Designing a minibinder against a Nocardia DUF6301 protein

Our target is a DUF6301 family protein from Nocardia, possibly just one domain of it. The site spans a set of strands, their neighboring loops and a helix near the C-terminus. Every structure here is a prediction, and every statement about binding is inferred from those structures, with nothing measured.

The target sequence is MRHSRDRKSPTAMHADIESSVRIARLASEFDWTWKLDDLGPFCAAAGWEFVREDNGAPWIRTRLAVNRPVGYIAKLGQRVDYLAIYVTDIADYQAPIELARPALVDHFADLGKQLTNTLGAPARSEPGDNATLRWDLPKTVVLLTASNWGIELDLTRPGYQAEQDEFLLQGDD

The 64-residue starting binder is KLTKEEIKAKAREVAKEFGVKHNVKLNEYEKDGKDYASLIIYKDGDIVHIEVDEDGDVTIEVER

Folding the sequences together gives this model.
């Protein structure tokens, strides 16, 4: 039945590896204060747009070559906790996960290799269906996380990450 | 009404029921004068969104 090159055929699921590496390097060198005022200069350096509208929460237009070129900003008041950047296409959540998962596994491996070359060895890794790599840098924590639908690159305030680490410490209960 | 600390503690108990020790995102916020906590948990390939309000009510949504 199946004699085509399906396993070798290009898929619709795209990853922007080059931009991901560039932004990770930029983030590793940026002089973060983790206030909202960081985001204008950071986005300008990235070639991205920091969108601040009177009637909505601020967000980022990233220009990555993906179907959702946006960045989410998690904040409390003026303190930025993390930026979440989509670095692959985001699959239709109503579609079978088998359509996107093989490509996402391959993209995660490639992104992980390239980011390791750029940032050094990850401080933590978690394999599995939500595979995660984590780099603890002096002024930012970089996280690469896969799901059934896509891969995100998070740029995270170290204090926030420390709070999350302590939130679920083993033996608290 | 629960305090901010009690809302956070309830969010932690819910997260522990999912068995996740790492890779969570907790945010506390205020909307319309009421306190909330939200969680994002990555489990089994899913992204699970949880909200706990000041009445102790828990909303869970899985993106699948």
């Amino acid at each position: 039945m199946r004699h085509s090159r399906d396993r070798k055929s290009p898929t619709a699921m795209h990853a922007d590896i080059e931009s991901s590496v560039r932004i990770a390097r930029l983030a590793s060198e940026f002089d973060w204060t983790w206030k909202l005022d960081d985001l204008g200069p950071f986005c300008a350096a990235a070639g991205w747009e920091f969108v601040r509208e009177d009637n909505g929460a601020p967000w980022i237009r990233t220009r990555l070559a993906v179907n959702r070129p946006v960045g989410y900003i998690a904040k409390l008041g003026q303190r930025v906790d993390y930026l979440a950047i989509y670095v692959t296409d985001i699959a239709d959540y109503q579609a079978p996960i088998e359509l996107a998962r093989p490509a996402l596994v391959d993209h995660f491996a490639d992104l992980g290799k390239q980011l390791t070359n750029t940032l050094g060895a990850p401080a933590r890794s978690e394999p599995g269906d939500n595979a995660t790599l984590r780099w603890d840098l002096p002024k930012t924590v970089v996280l690469l996380t896969a799901s059934n639908w896509g891969i995100e690159l998070d740029l995270t305030r170290p204090g926030y990450q420390a709070e999350q680490d302590e939130f679920l410490l083993q033996g608290d209960d | 009404k629960l305090t901010k600390e009690e809302i956070k503690a309830k969010a932690r108990e819910v997260a522990k029921e999912f068995g996740v020790k790492h890779n969570v995102k907790l945010n506390e916020y205020e909307k319309d004068g009421k306190d909330y906590a939200s969680l994002i948990i990555y489990k089994d390939g899913d992204i699970v969104h949880i909200e706990v309000d000041e009445d102790g009510d828990v909303t869970i949504e899985v993106e699948r």

In the starting model, the binder's first helix and first two strands meet the target's helix around Phe167, while the turn after its second strand lies against the target's Asn130 and Asn148. Each mutant is built on the best design so far and compared with it.

We begin with L26G+E28R, and predicted binding is much weaker. The binder's Leu26, on its first strand, packs against the target's Phe167 and hydrogen-bonds through its backbone to Tyr160 and Gln164. The binder's Glu28 only grazes the target's Leu76. The mutant has no reliable bound structure. Glycine removes a hydrophobic side chain and loosens a strand, so it is the likelier culprit, but the two edits are not separated.

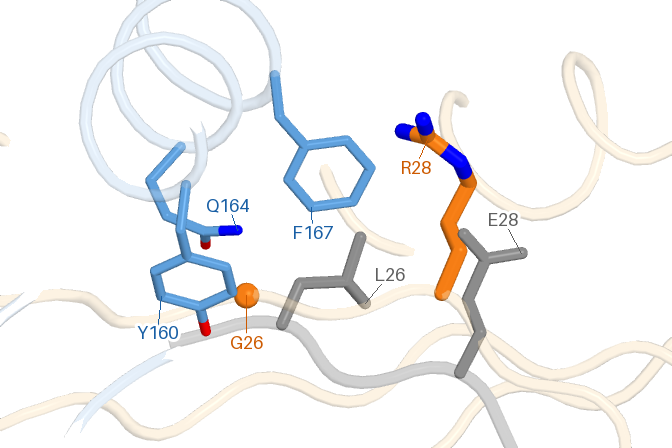
L26G+E28R near the target's Tyr160, Gln164 and Phe167, with old side chains in gray, new ones in orange and target residues in blue. Throughout, dashed lines are the polar contacts of just the one model drawn; only those that persist from model to model count as bonds in the text.

With L39M, the modelled interaction gets much weaker. The binder's Leu39 reaches from the second strand to that same Phe167, and with methionine there the complex becomes uncertain. Both are hydrophobic, so leucine's compact, branched shape probably matters.

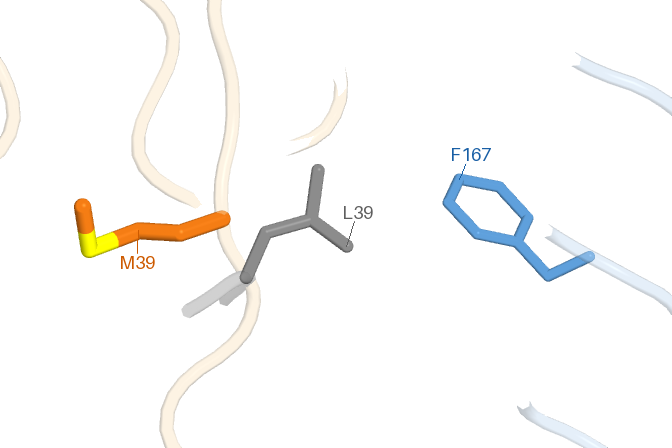
L39M beside the target's Phe167.

G45H+R64Y is computed to be strongly unfavorable. The binder's Gly45 sits in the turn, where its backbone hydrogen-bonds to the target's Asn130 and Asn148, and its terminal Arg64 brushes the target's Tyr93 and Trp149. No dependable placement emerges. Histidine may crowd the turn, though we cannot exclude an effect of the tyrosine.

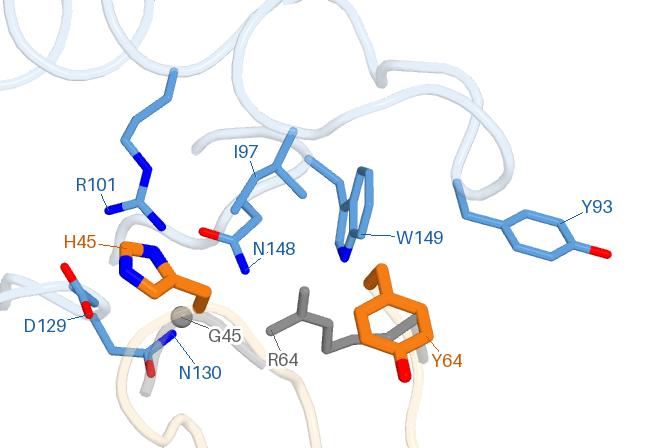
G45H+R64Y laid onto the earlier pose, with target residues including Tyr93, Asn130, Asn148 and Trp149.

For L26V, predicted binding is far weaker, and the binder's position is unresolved. Valine suits a strand and can offer the same backbone hydrogen bonds, but it is a carbon shorter than leucine and may fall short of the target's Phe167.

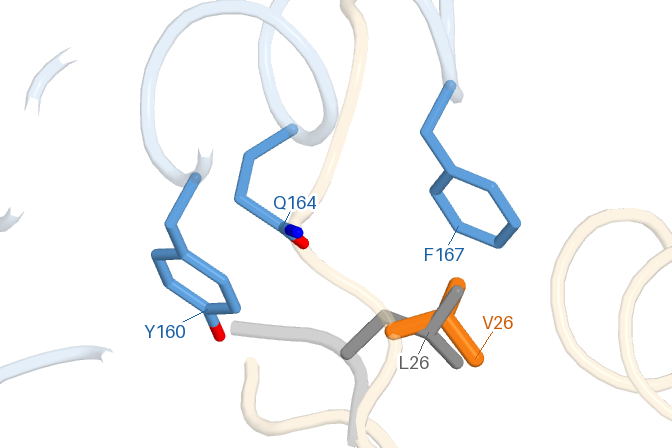
L26V laid onto the earlier pose, near the target's Tyr160, Gln164 and Phe167.

L26M also makes the modelled interaction much weaker, with no convincing complex. Methionine has the reach that valine lacks, so length alone cannot be the explanation. Leucine's particular shape seems to count, either against the target's Phe167 or within the binder's own fold.

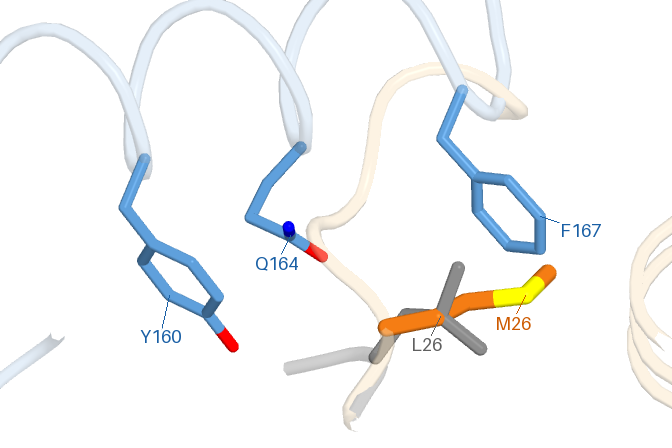
L26M laid onto the earlier pose, near the target's Tyr160, Gln164 and Phe167.

Next comes K25R, and predicted binding is weaker. The binder's Lys25, on the first strand, lies against the target's Tyr82 and forms a salt bridge with Asp154. Arginine keeps both interactions, so the contacts do not explain the loss.

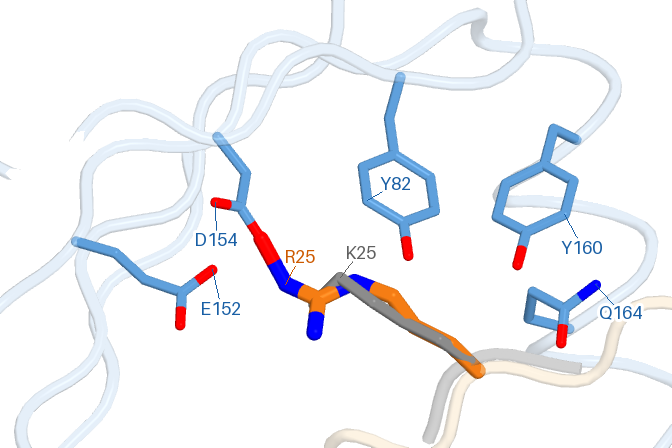
K25R among the target's Tyr82, Glu152 and Asp154.

With K43H+I47L, the modelled interaction gets stronger. The binder's His43, ending the second strand, keeps lysine's backbone hydrogen bond to the target's Asn130. On the third strand, Leu47 only skims the target's Ser147, where isoleucine packed. Elsewhere, the binder's Asn23 gains a hydrogen bond to Thr145, its Val24 packs against Phe167, and its Asp44 backbone bonds to Asn148, while its Asp46 loses a backbone bond to Asn130. A small resettling of the interface may explain the gain, though neither edit can take the credit alone. We carry both forward.

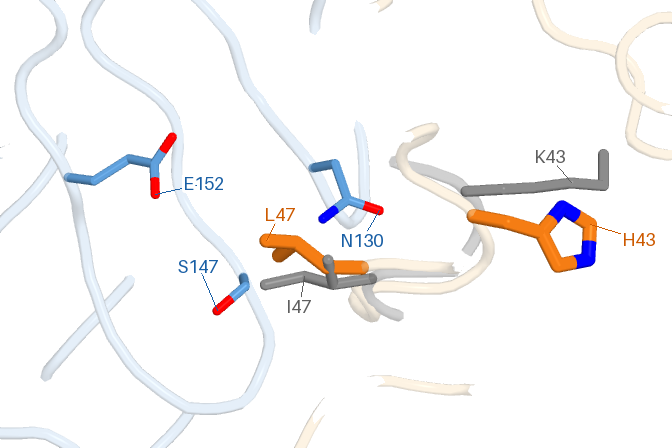
K43H+I47L near the target's Asn130, Ser147 and Glu152.

Y42I+D44E is computed to be very unfavorable, leaving no trustworthy bound model. The binder's Tyr42, on the second strand, packs against the target's Asn130 and Thr145 and hydrogen-bonds to Glu152. Isoleucine has neither its ring nor its hydroxyl. The binder's Asp44 already lies near the target's negative Asp129, and a longer acid could add repulsion. Either edit could be responsible.

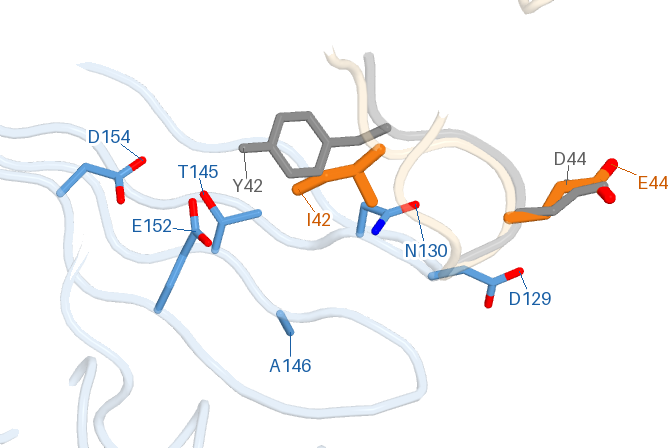
Y42I+D44E laid onto the earlier pose, with target residues including Asp129, Asn130, Thr145 and Glu152.

For E63Y, predicted binding is weaker. In the binder's tail, Glu63 makes a glancing contact with the target's Tyr86, and tyrosine makes an equally faint one with Trp149. The ring finds no firm packing, but such light contacts say little about the cause.

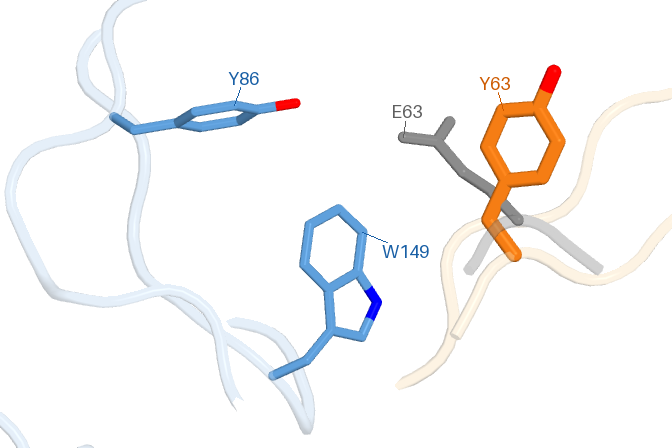
E63Y with the target's Tyr86 and Trp149.

H22D+D44E makes the modelled interaction far weaker, and the binder has no well-defined placement. Its loop residue His22 rests against the target's Glu126, so aspartate would put two negative charges together. Glu44 again lengthens an acid near the target's Asp129. Repulsion is plausible at both places, but neither edit is tested alone.

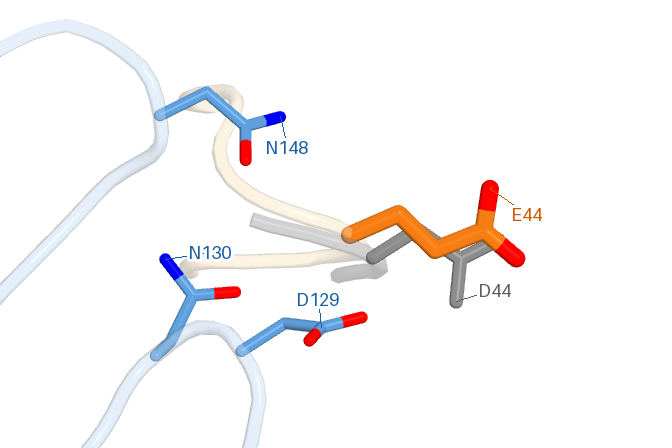
The D44E edit laid onto the earlier pose, near the target's Asp129, Asn130 and Asn148.

With E63M, predicted binding is much weaker, and the complex is uncertain. The binder's Glu63 hardly meets the target's Tyr86, so the contacts cannot account for this. Tyrosine and methionine both remove its charge, which may matter to the binder itself.

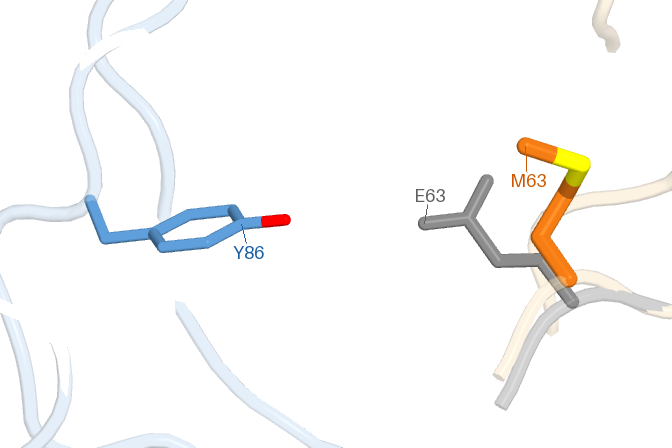
E63M laid onto the earlier pose, beside the target's Tyr86.

G45S is computed to be strongly unfavorable. Even this small side chain, added alone, leaves no reliable complex. Glycine can adopt backbone angles that strain other residues, and the binder's turn may need that freedom, or simply the space, to bond to the target's Asn130 and Asn148.

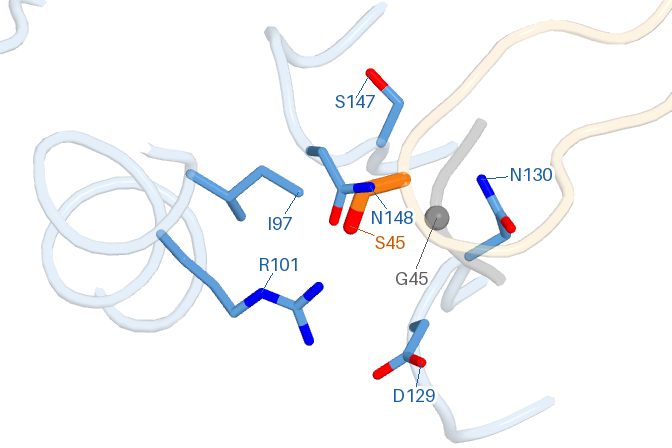
G45S laid onto the earlier pose, with target residues including Asn130, Ser147 and Asn148.

For L26A+R64S, the modelled interaction gets much weaker, without a credible bound structure. Alanine removes most of the side chain that meets the target's Phe167. Serine shortens the binder's Arg64, which in the best design so far packs against the target's Tyr93 and Trp149. Both could cost packing.

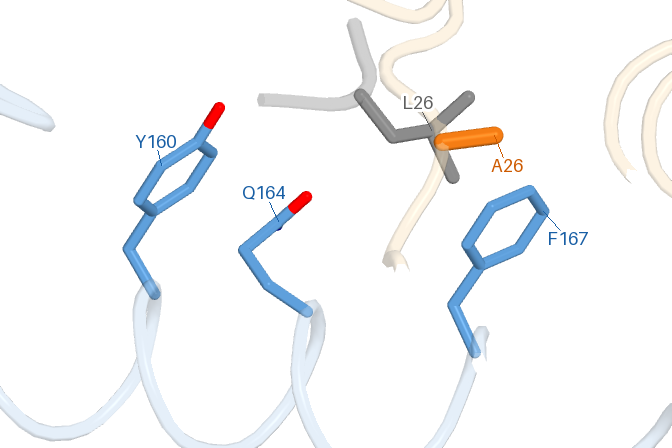
The L26A edit laid onto the earlier pose, near the target's Tyr160, Gln164 and Phe167.

With L26A alone, predicted binding is far weaker, again with no settled placement. This edit is therefore enough for a large loss, and the cost of R64S remains unknown. Like the other replacements here, alanine presumably cannot reproduce leucine's fit beside the target's Phe167.

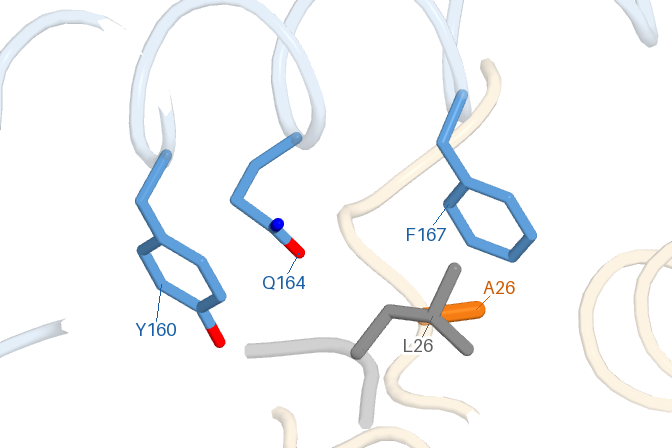
L26A laid onto the earlier pose, near the target's Tyr160, Gln164 and Phe167.

N27Q makes the modelled interaction stronger. The binder's Asn27, on the first strand, has no consistent partner on the target, whereas glutamine hydrogen-bonds to the backbone of the target's Lys75. One extra methylene probably brings the amide within reach. This edit joins the best design so far.

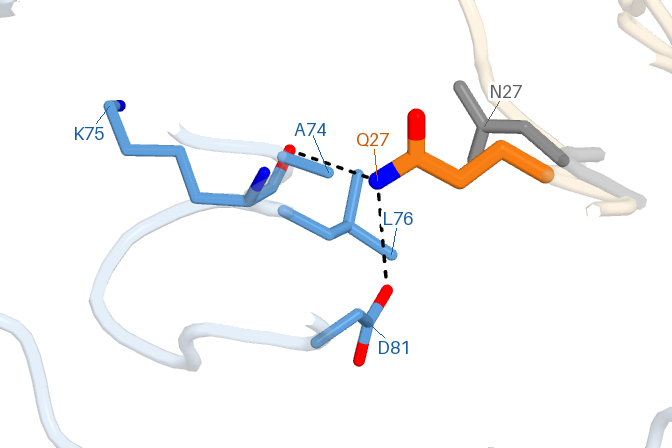
N27Q near the target's Ala74, Lys75, Leu76 and Asp81.

L47I is computed to be favorable, and we keep it. Restoring the binder's original isoleucine turns a faint touch on the target's Ser147 back into packing, although the binder's Asp46 loses a hydrogen bond to Trp149. Isoleucine's branch close to the backbone suits a strand and may improve the fit. This hints that His43 drove the earlier paired gain, though K43H is never tested alone.

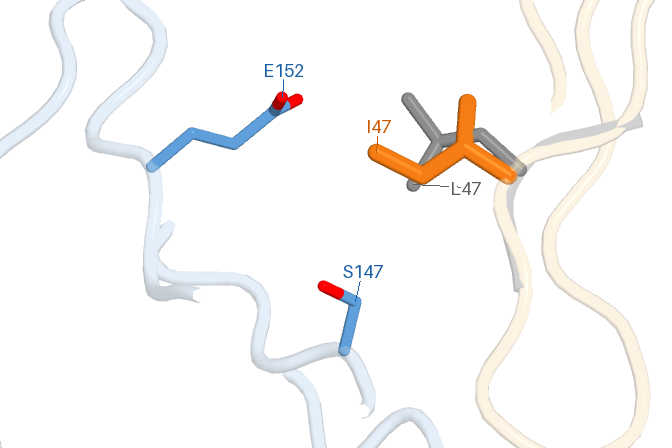
L47I near the target's Ser147 and Glu152.

The best design overall carries N27Q+K43H, and its sequence is KLTKEEIKAKAREVAKEFGVKHNVKLQEYEKDGKDYASLIIYHDGDIVHIEVDEDGDVTIEVER

Its predicted binding is much stronger than the starting design's, and its interface is modelled with confidence. In this model, the binder's Gln27 hydrogen-bonds to the target's Asp81, so its exact partner is not fixed.

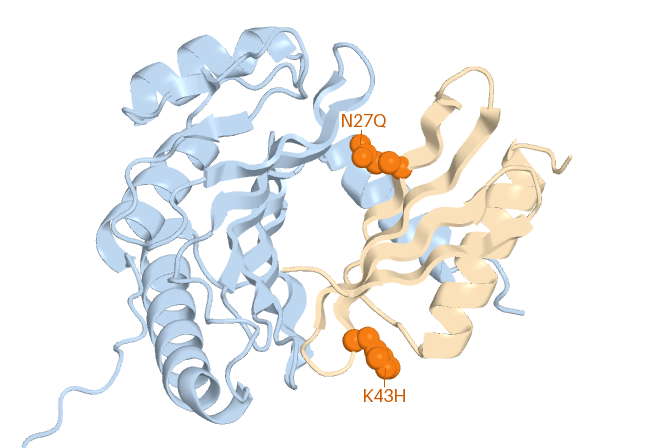
The final complex, with the target pale blue, the binder pale orange and side chains that differ from the start as orange spheres.

So what does this target want from a binder? The predictions favor hydrophobic packing around its Phe167, specifically from leucines at binder positions 26 and 39, with Lys8, Arg12 and Val24 alongside. They favor lysine at 25 facing the target's Asp154, glutamine at 27 reaching toward Lys75 and Asp81, and isoleucine at 47 against Ser147. The best model meets the target's Asn130 and Asn148 with a turn containing His43 and Gly45, and its Glu152 with the hydroxyl of Tyr42, though the case for His43 and Tyr42 rests on paired edits.

The predictions argue against reshaping either leucine, adding a side chain at 45, or making Glu63 hydrophobic. More tentatively, they discourage new or longer acidic side chains near the target's Glu126 and Asp129.